# Side-chain replacements in an antibody Fv against a Neisseriaceae phage-associated protein

The target was a phage-associated protein from Neisseriaceae, possibly a single domain of it. The site was an acidic surface running from a helix through a loop into a strand.

Target sequence: MAKQAIAIKHEIEDESTGAVAAYHVIEYVSIDYKYGSATATLNGYVSKKTYEAGRNPLCSHSVTVNALPEDGEVSRAWLYGKAVEQENGQSVFSGAELVEA

Starting Fv: VH: DVQLQESGPSLVKPSQTLSLTCSVTGDSVSKKFWSWIRKFPGNRLEYMGYVLYPEFIYYNPSLKSRISITRDTSKNQYYLDLNSVTTEDTATYYCANFLLEYWGQGTLVTVSA VL: DIVLTQSPATLSVTPGNSVSLSCRASQSINNFLHWYQQKSHESPRLLIKYASQLVSGIPSRFRGRGRGTRFRLSINSVETEDFGMYFCQQNYKRPRTFGGGTKLEIK

Predicted complex (target, then binder):
């Protein structure tokens, strides 16, 4: 069974509250087929435990990918990889750890 | 904490494949991007590429199709293969994490007949 | 490719004096410029990330400034362990590139 990315592990302090979100999950995706881009919205939770318990997110962050996959659908696993691959300030998740399942 | 260590031959003949291993401790090869860099005589540094999953591999265009970066997550290792080497590939090779915060000690590879 | 031009190539200084090293990018890289020190027979050591953020464990005599195309690394009151090579590196646009380095040597 091949493991896939299901979240990003990264500590981000929420500016409005000072609280730290450490577990980020893609919960909304928009795809622009005309221009070939996808935008993922990642909701940030205190922890994996709080996410699995159905608690509210602390914050959200968006990542835009200016490409679509060549041979496949825009999956959350693919979007997680793209989010951590970005370097130029388009993603707060650059270099972060993926959570696999 | 995080430690990286390069290993492999120190001498490679022209036209052969240069193959190096990076062993990582204190962090996971499977969950993050990892890098290869080299430093030529004369202090010129070149970023070679990075790896995660097969669809998330980057190679510097300067290396064209000669470079391959792979990984073995069960050993917590990743690898550099550089094909068809010439004496111009003589350099100290480093492995590092994605953001170049942690570097291995480096290994000098000399390409000579 | 984004070219990083470092100057001067060599900088001679008496310990206790202060120095400033320059890195110029061929196009804007915002603040995606990082500074490394490399002493003989050692691997590069990250000093400053994102132009101005001092890395944990690096002495406060190191200071980075700049944005866009012009960046400087300052070392206040140079100590003997500071001699060596200094490189700037950008990760704004692929391929990631390094400057040619500045050698800091004792006068």
């Amino acid at each position: 069974m091949a493991k896939q990315a299901i979240a990003i592990k990264h500590e981000i302090e929420d500016e409005s509250t000072g609280a730290v979100a450490a577990y980020h999950v893609i919960e909304y995706v928009s795809i622009d087929y005309k221009y070939g881009s996808a935008t993922a919205t990642l909701n940030g939770y205190v922890s994996k435990k709080t996410y699995e318990a159905g608690r509210n997110p602390l914050c959200s962050h968006s990542v835009t990918v200016n490409a679509l996959p060549e041979d496949g659908e825009v999956s959350r696993a693919w979007l997680y990889g793209k989010a951590v691959e970005q370097e130029n300030g388009q993603s707060v998740f650059s270099g972060a750890e993926l959570v696999e399942a | 904490d995080v430690q990286l260590q390069e290993s492999g031959p120190s001498l490679v003949k022209p036209s052969q494949t240069l193959s190096l291993t990076c062993s990582v401790t204190g962090d996971s090869v499977s969950k993050k991007f990892w890098s290869w860099i080299r430093k030529f005589p004369g202090n010129r540094l070149e970023y070679m590429g990075y790896v995660l999953y097969p669809e998330f591999i980057y190679y510097n265009p300067s290396l064209k199709s000669r470079i391959s970066i792979t990984r073995d997550t069960s050993k917590n290792q990743y690898y550099l293969d550089l094909n068809s080497v010439t004496t111009e590939d003589t350099a100290t090779y480093y492995c590092a994490n994605f953001l170049l915060e942690y570097w291995g000690q480096g290994t000098l590879v000399t390409v000579s007949a | 490719d984004i070219v990083l031009t470092q100057s001067p190539a060599t900088l001679s200084v008496t310990p206790g004096n202060s120095v400033s090293l320059s890195c110029r990018a061929s196009q804007s890289i915002n603040n995606f410029l990082h500074w490394y020190q490399q002493k003989s027979h050692e691997s590069p050591r990250l000093l400053i990330k994102y132009a101005s953020q001092l890395v944990s464990g690096i002495p406060s005599r190191f200071r980075g400034r700049g944005r866009g195309t012009r960046f400087r690394l300052s070392i206040n009151s140079v100590e003997t362990e500071d001699f060596g090579m200094y490189f700037c590196q950008q990760n704004y646009k692929r391929p990631r590139t390094f400057g040619g380095g500045t050698k800091l040597e004792i006068k």

Numbering was sequential along each chain, rather than by an antibody scheme. All structures were predicted, and the binding outcomes came from scoring their interfaces, with nothing measured.

On the target, the helix included Trp78 and Gly81 to Glu85, the loop ran from Gln86 to Ala96, and the strand carried Glu97, Leu98 and Glu100. Each mutant was compared with the parent, the best design at that point.

## VH Y50R + VL F32D

This mutant was inferior to the starting design by the score. In CDR-H2, VH Tyr50 had packed against and hydrogen-bonded to target Glu85, whereas arginine formed a salt bridge. In CDR-L1, VL Phe32 had covered target Asn88 and Gly89, but aspartate only grazed Asn88, and VL Tyr92 also lost its packing there. The salt bridge may not have repaid the loss of aromatic surface and the added acid near an acidic site.

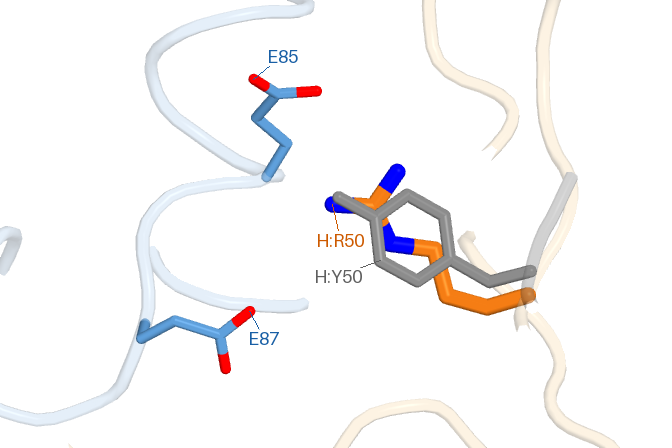
VH Y50R near target Glu85 and Glu87, with the old side chain gray, the new one orange and target residues blue. Only one of the repeated predictions is pictured each time, with dashes for its possible hydrogen bonds; the text counts only contacts that most of the models share.

## VH S30H + VH F56K + VH F98I + VL R94K

Predicted affinity was far lower, and the complex could not be modelled reliably. In the parent, VH Ser30 had skimmed target Glu100, and VL Arg94 had paired with Glu85. VH Phe56 had rested on target Trp78, Gly81 and Lys82, and VH Phe98 in CDR-H3 on Glu85, Glu87 and Gly95. Removing both rings was plausibly costly, as was placing a lysine beside target Lys82.

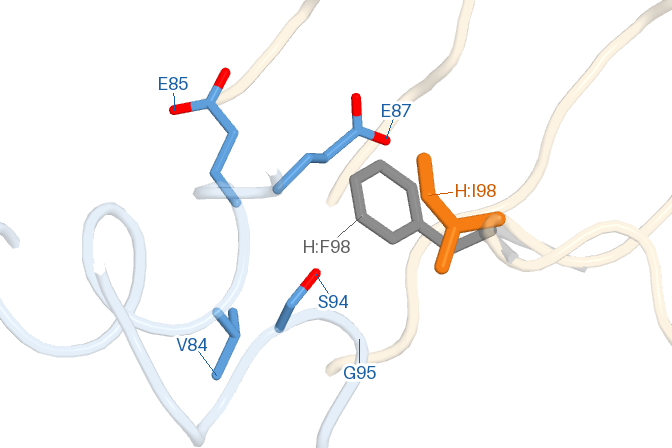
VH F98I laid onto the parent's pose, with target Glu85, Glu87 and Gly95.

## VH Y50F + VH Y53N + VH F98N + VL Y92S

The calculation strongly disfavored this combination and gave no dependable pose. VH Phe50 lacked the hydroxyl that had bonded to target Glu85. Small polar residues displaced the rings of VH Tyr53 (on target Leu98 and Glu100), VH Phe98 (on Glu85, Glu87 and Gly95) and VL Tyr92 (on Asn88). With so much changed, no single cause could be assigned.

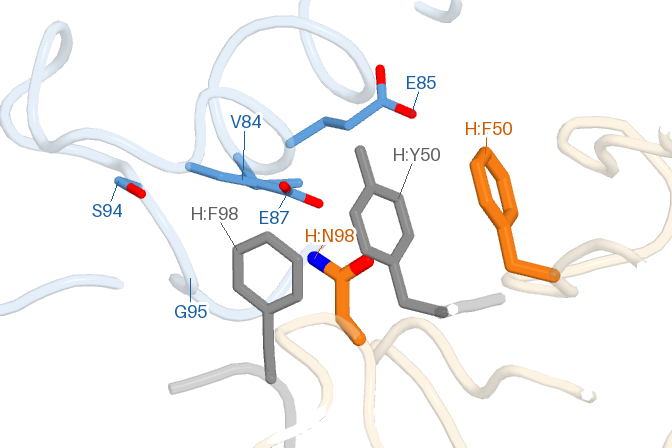
VH F98N + VH Y50F beside target Glu85, Glu87 and Gly95.

## VH K32R + VL R96W

These replacements were predicted to be strongly deleterious. VH Lys32 in CDR-H1 had packed on target Glu97, and arginine added a salt bridge there and a hydrogen bond to the Gly95 backbone. In CDR-L3, VL Trp96 packed on and hydrogen-bonded to target Glu87 but gave up the arginine's salt bridge, while VH Phe98 lost its packing on Glu87. Despite the new contacts, the result suggested that Glu87 needed a positive partner at VL position 96.

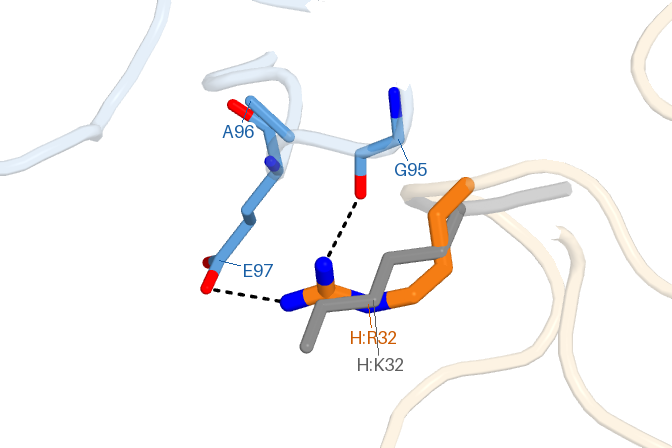
VH K32R with target Gly95, Ala96 and Glu97.

## VL N91S + VL R96K

The mutant was superior by the score and became the parent. VL Ser91 packed on target Glu87 as asparagine had, VL Lys96 preserved the salt bridge to it, and VL Phe32 now reached it too. Slimmer side chains may have let the glutamate settle more closely against VL without losing its countercharge.

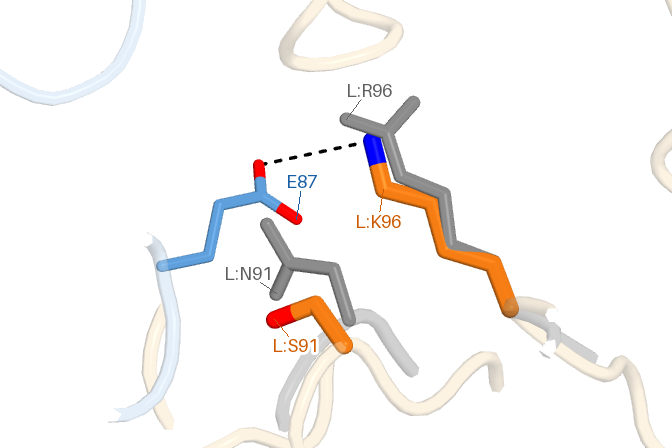
VL N91S + VL R96K around target Glu87.

## VH K32Y + VH F98N

Predicted affinity fell far below that of the new parent, and the binding mode was uncertain. Tyrosine removed the positive charge of VH Lys32 beside target Glu97. Asparagine at VH position 98 offered much less surface than the ring that had spanned target Glu85, Glu87 and Gly95. Either loss could have been responsible.

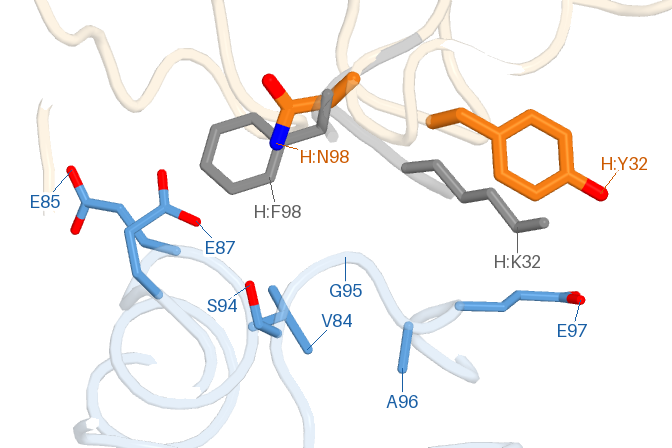
VH F98N + VH K32Y near target Glu85, Glu87, Gly95 and Glu97.

## VH F33H + VL F32W + VL S91Y + VL R94H

By the score this mutant was far inferior, with no trustworthy pose. VH Phe33 had lain against target Val84 and Glu85. VL Phe32 and Ser91 had both contacted target Glu87, where larger rings could have caused crowding. Histidine, mostly uncharged at neutral pH, was also unlikely to reproduce the salt bridge from VL Arg94 to target Glu85.

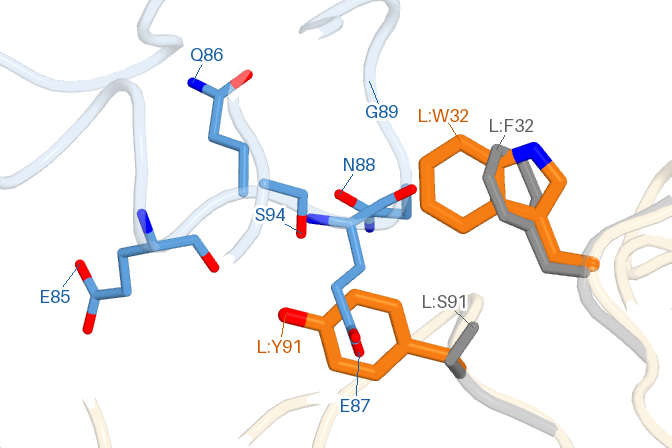
VL F32W + VL S91Y superimposed on the parent's pose, with target Glu87, Asn88 and Gly89.

## VH L52I + VL K96L

This pair was heavily disfavored by the calculation, which could not place the Fv with confidence. VH Leu52 had made only marginal contact with target Leu98, and isoleucine kept its hydrophobic character. VL Leu96, however, could not form a salt bridge with target Glu87. That seemed the likelier cause, consistent with the earlier tryptophan mutant.

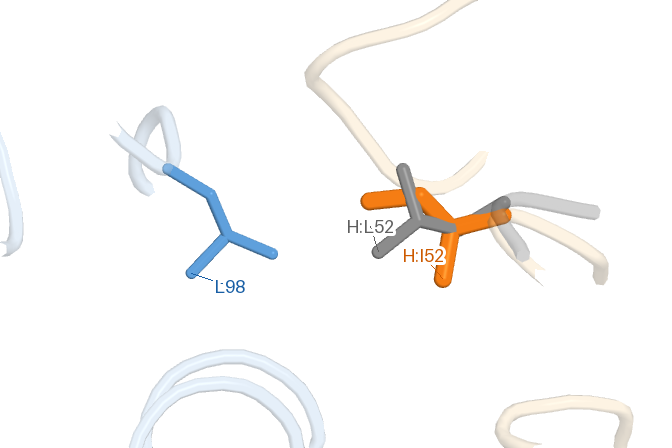
VH L52I next to target Leu98.

## VH Y53H + VL S91Y

Predicted affinity was lower. VH Tyr53 had packed on target Leu98 and Glu100 and hydrogen-bonded to the latter, while histidine made no lasting contact. VL Tyr91 only brushed target Glu87, Asn88 and Gly89. VL Arg94 gained packing on Glu87, but VL Phe32 lost it and VL Tyr92 lost Asn88, suggesting that the bulky ring disturbed the fit of the target loop.

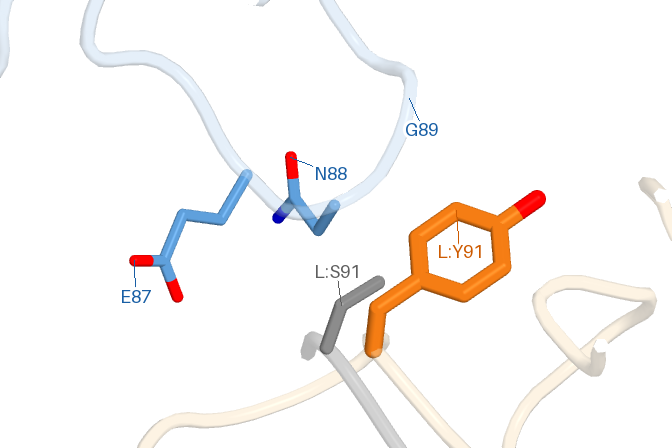
VL S91Y facing target Glu87, Asn88 and Gly89.

## VH L99I + VL R94L

The calculation ranked this mutant far below the parent. VH Leu99 had packed on target Glu87, whereas the β-branched isoleucine merely grazed Gly95. VL Leu94 lost the salt bridge to target Glu85 and found no stable substitute. Both glutamates thus lost a partner, which probably contributed to the decline.

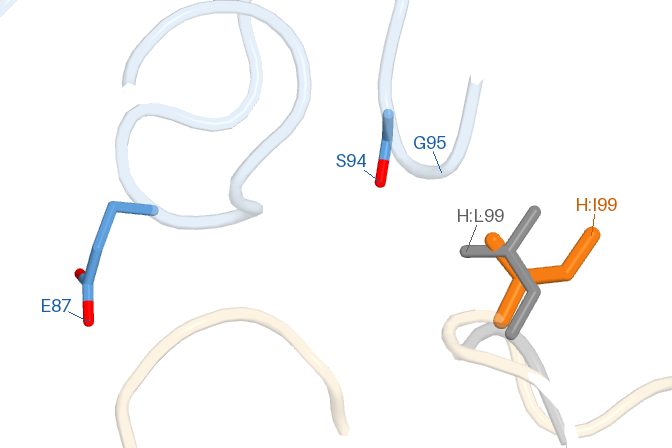
VH L99I with target Glu87, Ser94 and Gly95.

## VH F98N + VL Y92F

A strongly deleterious effect was predicted, and no reliable complex emerged. VL Phe92 retained the ring that had packed on target Asn88, dropping only a hydroxyl. VH Asn98 was the more drastic replacement and the stronger suspect, since every mutant carrying it had lost a well-defined pose.

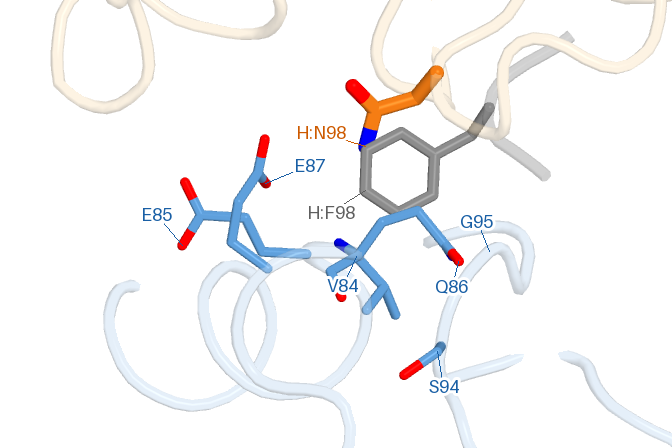
VH F98N among target Glu85, Glu87 and Gly95.

## VH Y53Q + VL S91G

The result was inferior to the parent by the score. VH Gln53 kept the hydrogen bond to target Glu100 but not the tyrosine's packing on Leu98 and Glu100. VL Gly91 made only slight contact with target Glu87 and Asn88, and VL Tyr92 again lost its packing on Asn88. VL position 91 may have needed a small side chain rather than none.

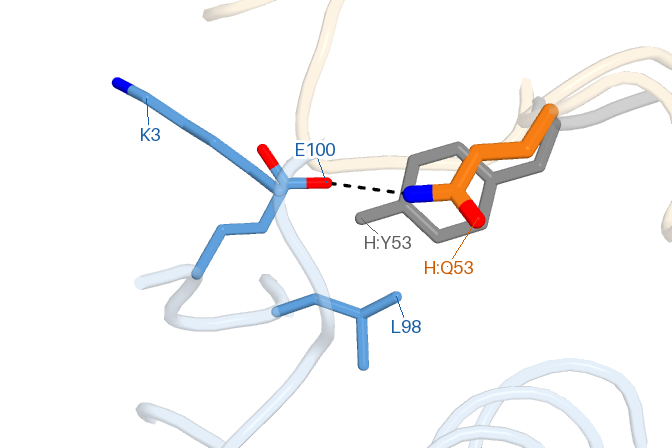
VH Y53Q beside target Leu98 and Glu100.

## VH F33Y + VH F98H

The calculation disfavored these replacements. VH Tyr33 kept the packing on target Val84 and Glu85 and added a hydrogen bond to the Gly81 backbone. VH His98 bonded to the backbone of target Glu85 and still covered Glu85 and Gly95, but no longer packed on Glu87. The new hydrogen bonds may have been worth less than the broad nonpolar face of VH Phe98.

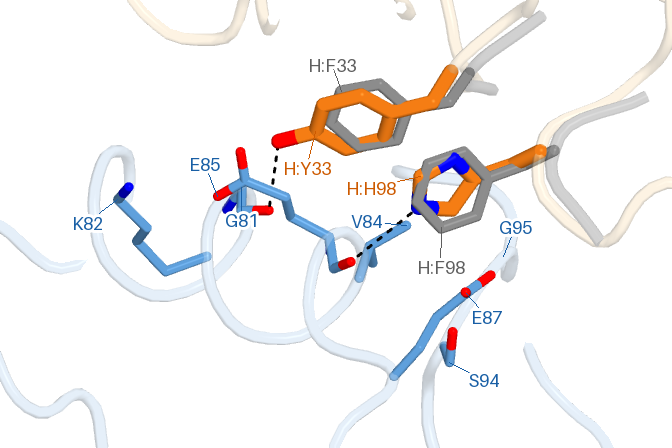
VH F98H + VH F33Y with target Gly81, Val84, Glu85, Glu87 and Gly95.

## VH K31N + VH F33Y + VH Y53N + VL Y92N

Predicted affinity was much lower, and the pose was unresolved. VH Lys31 had packed on target Glu97 and made a backbone-to-backbone hydrogen bond with Leu98. Asparagine could in principle keep that bond, but not the charge. The mutant also added a hydroxyl near target Val84 and removed rings from Leu98 and Asn88, so the effects could not be separated.

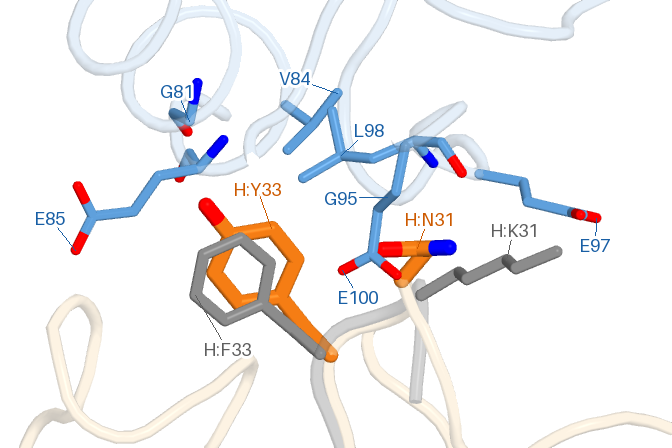
VH F33Y + VH K31N overlaid on the parent's pose, with target Val84, Glu85, Glu97 and Leu98.

## VH F33Y + VH F56L

This pair was predicted to be deleterious. VH Tyr33 again bonded to the target Gly81 backbone, and VH Leu52 gained packing on target Leu98. VH Leu56 kept contact with target Gly81 and Lys82 but lost Trp78. A phenyl ring probably covered this face of the helix better than the shorter leucine, although a cost from VH Tyr33 could not be excluded.

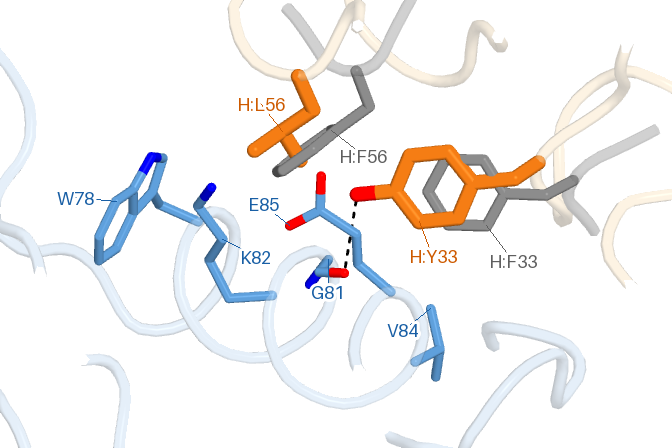
VH F33Y + VH F56L along target Trp78, Gly81, Lys82, Val84 and Glu85.

## VH F33P + VL K93Q

Predicted affinity was higher, and both replacements were carried forward. VH Pro33 packed on target Gly95 instead of Val84 and Glu85. VL Gln93 lightly touched target Glu87 and Gln90, where lysine had made no consistent contact.

The surrounding contacts shifted as well. VH Lys32 gained a salt bridge to target Glu97, VH Tyr50 a hydrogen bond to the Glu85 backbone, and VH Leu52 packing on Leu98. In VL, Phe32 lost its packing on target Glu87, Tyr92 its packing on Asn88, and Arg94 its salt bridge to Glu85. The compact, rigid proline may have let VH seat more closely, though its effect was not isolated.

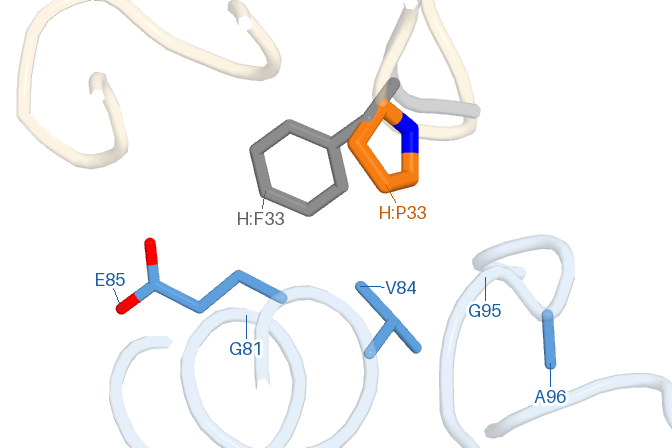
VH F33P with target Val84, Glu85 and Gly95.

## VH Y53G + VH L99N + VL Q53T + VL V55E

The calculation favored this mutant, making it the next parent. VH Gly53 gave up the tyrosine's packing on target Leu98 and its hydrogen bond to Glu100. VH Asn99 hydrogen-bonded to the backbone of target Ser94, which leucine had only skimmed. The two CDR-L2 positions had no persistent target contact before or after. The new bond may have helped, but contacts alone did not fully explain the gain. VH Tyr53 was evidently dispensable in this setting.

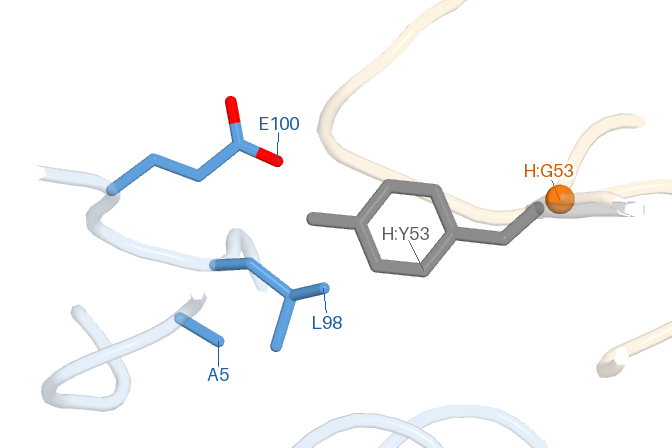
VH Y53G near target Leu98 and Glu100.

## VH Y50F + VH F98Y + VL Y50F + VL Q93K

This combination was inferior by the score. VH Phe50 still packed on target Glu85 but lost the hydrogen bonds to its side chain and backbone. VH Tyr98 bonded to the backbones of target Glu85 and Gln86, and traded packing on Glu87 for a hydrogen bond. VL Phe50 packed more fully on target Asn88, and VL Lys93 only grazed Glu87. Burying polar groups carries a desolvation cost, so the new bonds may not have offset those lost from VH Tyr50.

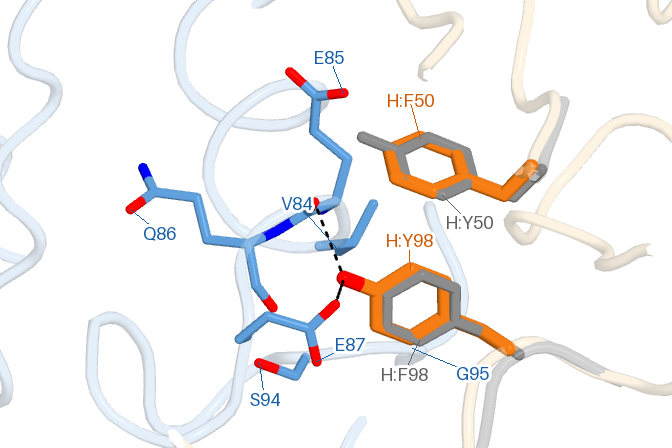
VH F98Y + VH Y50F around target Glu85, Gln86 and Glu87.

## The best design and what the target wanted

The best design carried VH F33P + VH Y53G + VH L99N + VL Q53T + VL V55E + VL N91S + VL K93Q + VL R96K. It was far superior to the start by the score, and its interface was predicted with confidence.

Final Fv: VH: DVQLQESGPSLVKPSQTLSLTCSVTGDSVSKKPWSWIRKFPGNRLEYMGYVLGPEFIYYNPSLKSRISITRDTSKNQYYLDLNSVTTEDTATYYCANFNLEYWGQGTLVTVSA VL: DIVLTQSPATLSVTPGNSVSLSCRASQSINNFLHWYQQKSHESPRLLIKYASTLESGIPSRFRGRGRGTRFRLSINSVETEDFGMYFCQQSYQRPKTFGGGTKLEIK

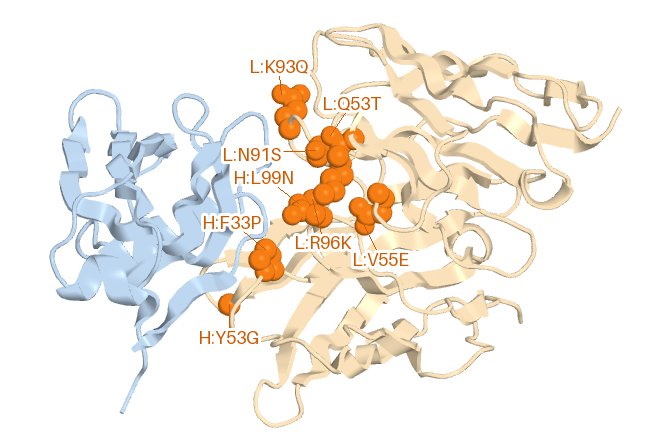
The final complex, with the target pale blue, the binder pale orange and side chains that differ from the start as orange spheres.

The predictions favored a binder centered on target Glu85 and Glu87, though every replacement was tested alongside others. Glu85 was best served by the hydroxyl of VH Tyr50, with VL Arg94 bonding to its backbone. Glu87 wanted a positive partner, supplied by VL Lys96. The plain aromatic ring of VH Phe98 covered both glutamates along with target Gln86, Ser94 and Gly95.

At the edges, the predictions favored an aromatic VH Phe56 on the target helix near Trp78 and a basic VH Lys32 opposite Glu97. VH Lys31 and Leu52 held target Leu98 through backbone hydrogen bonding and nonpolar packing, respectively. The target loop suited compact residues: VH Pro33 on Gly95, VH Asn99 bonding to Ser94 and VL Ser91 bonding to Asn88, with the rings of VL Phe32 and Tyr92 over Gly89.

The calculations argued against replacing VH Tyr50, Phe56 or Phe98, removing the positive charge at VL position 94 or 96, and putting a bulky ring or glycine at VL position 91. Extra hydrogen bonds or salt bridges did not reliably raise predicted affinity when they came at the expense of these central contacts.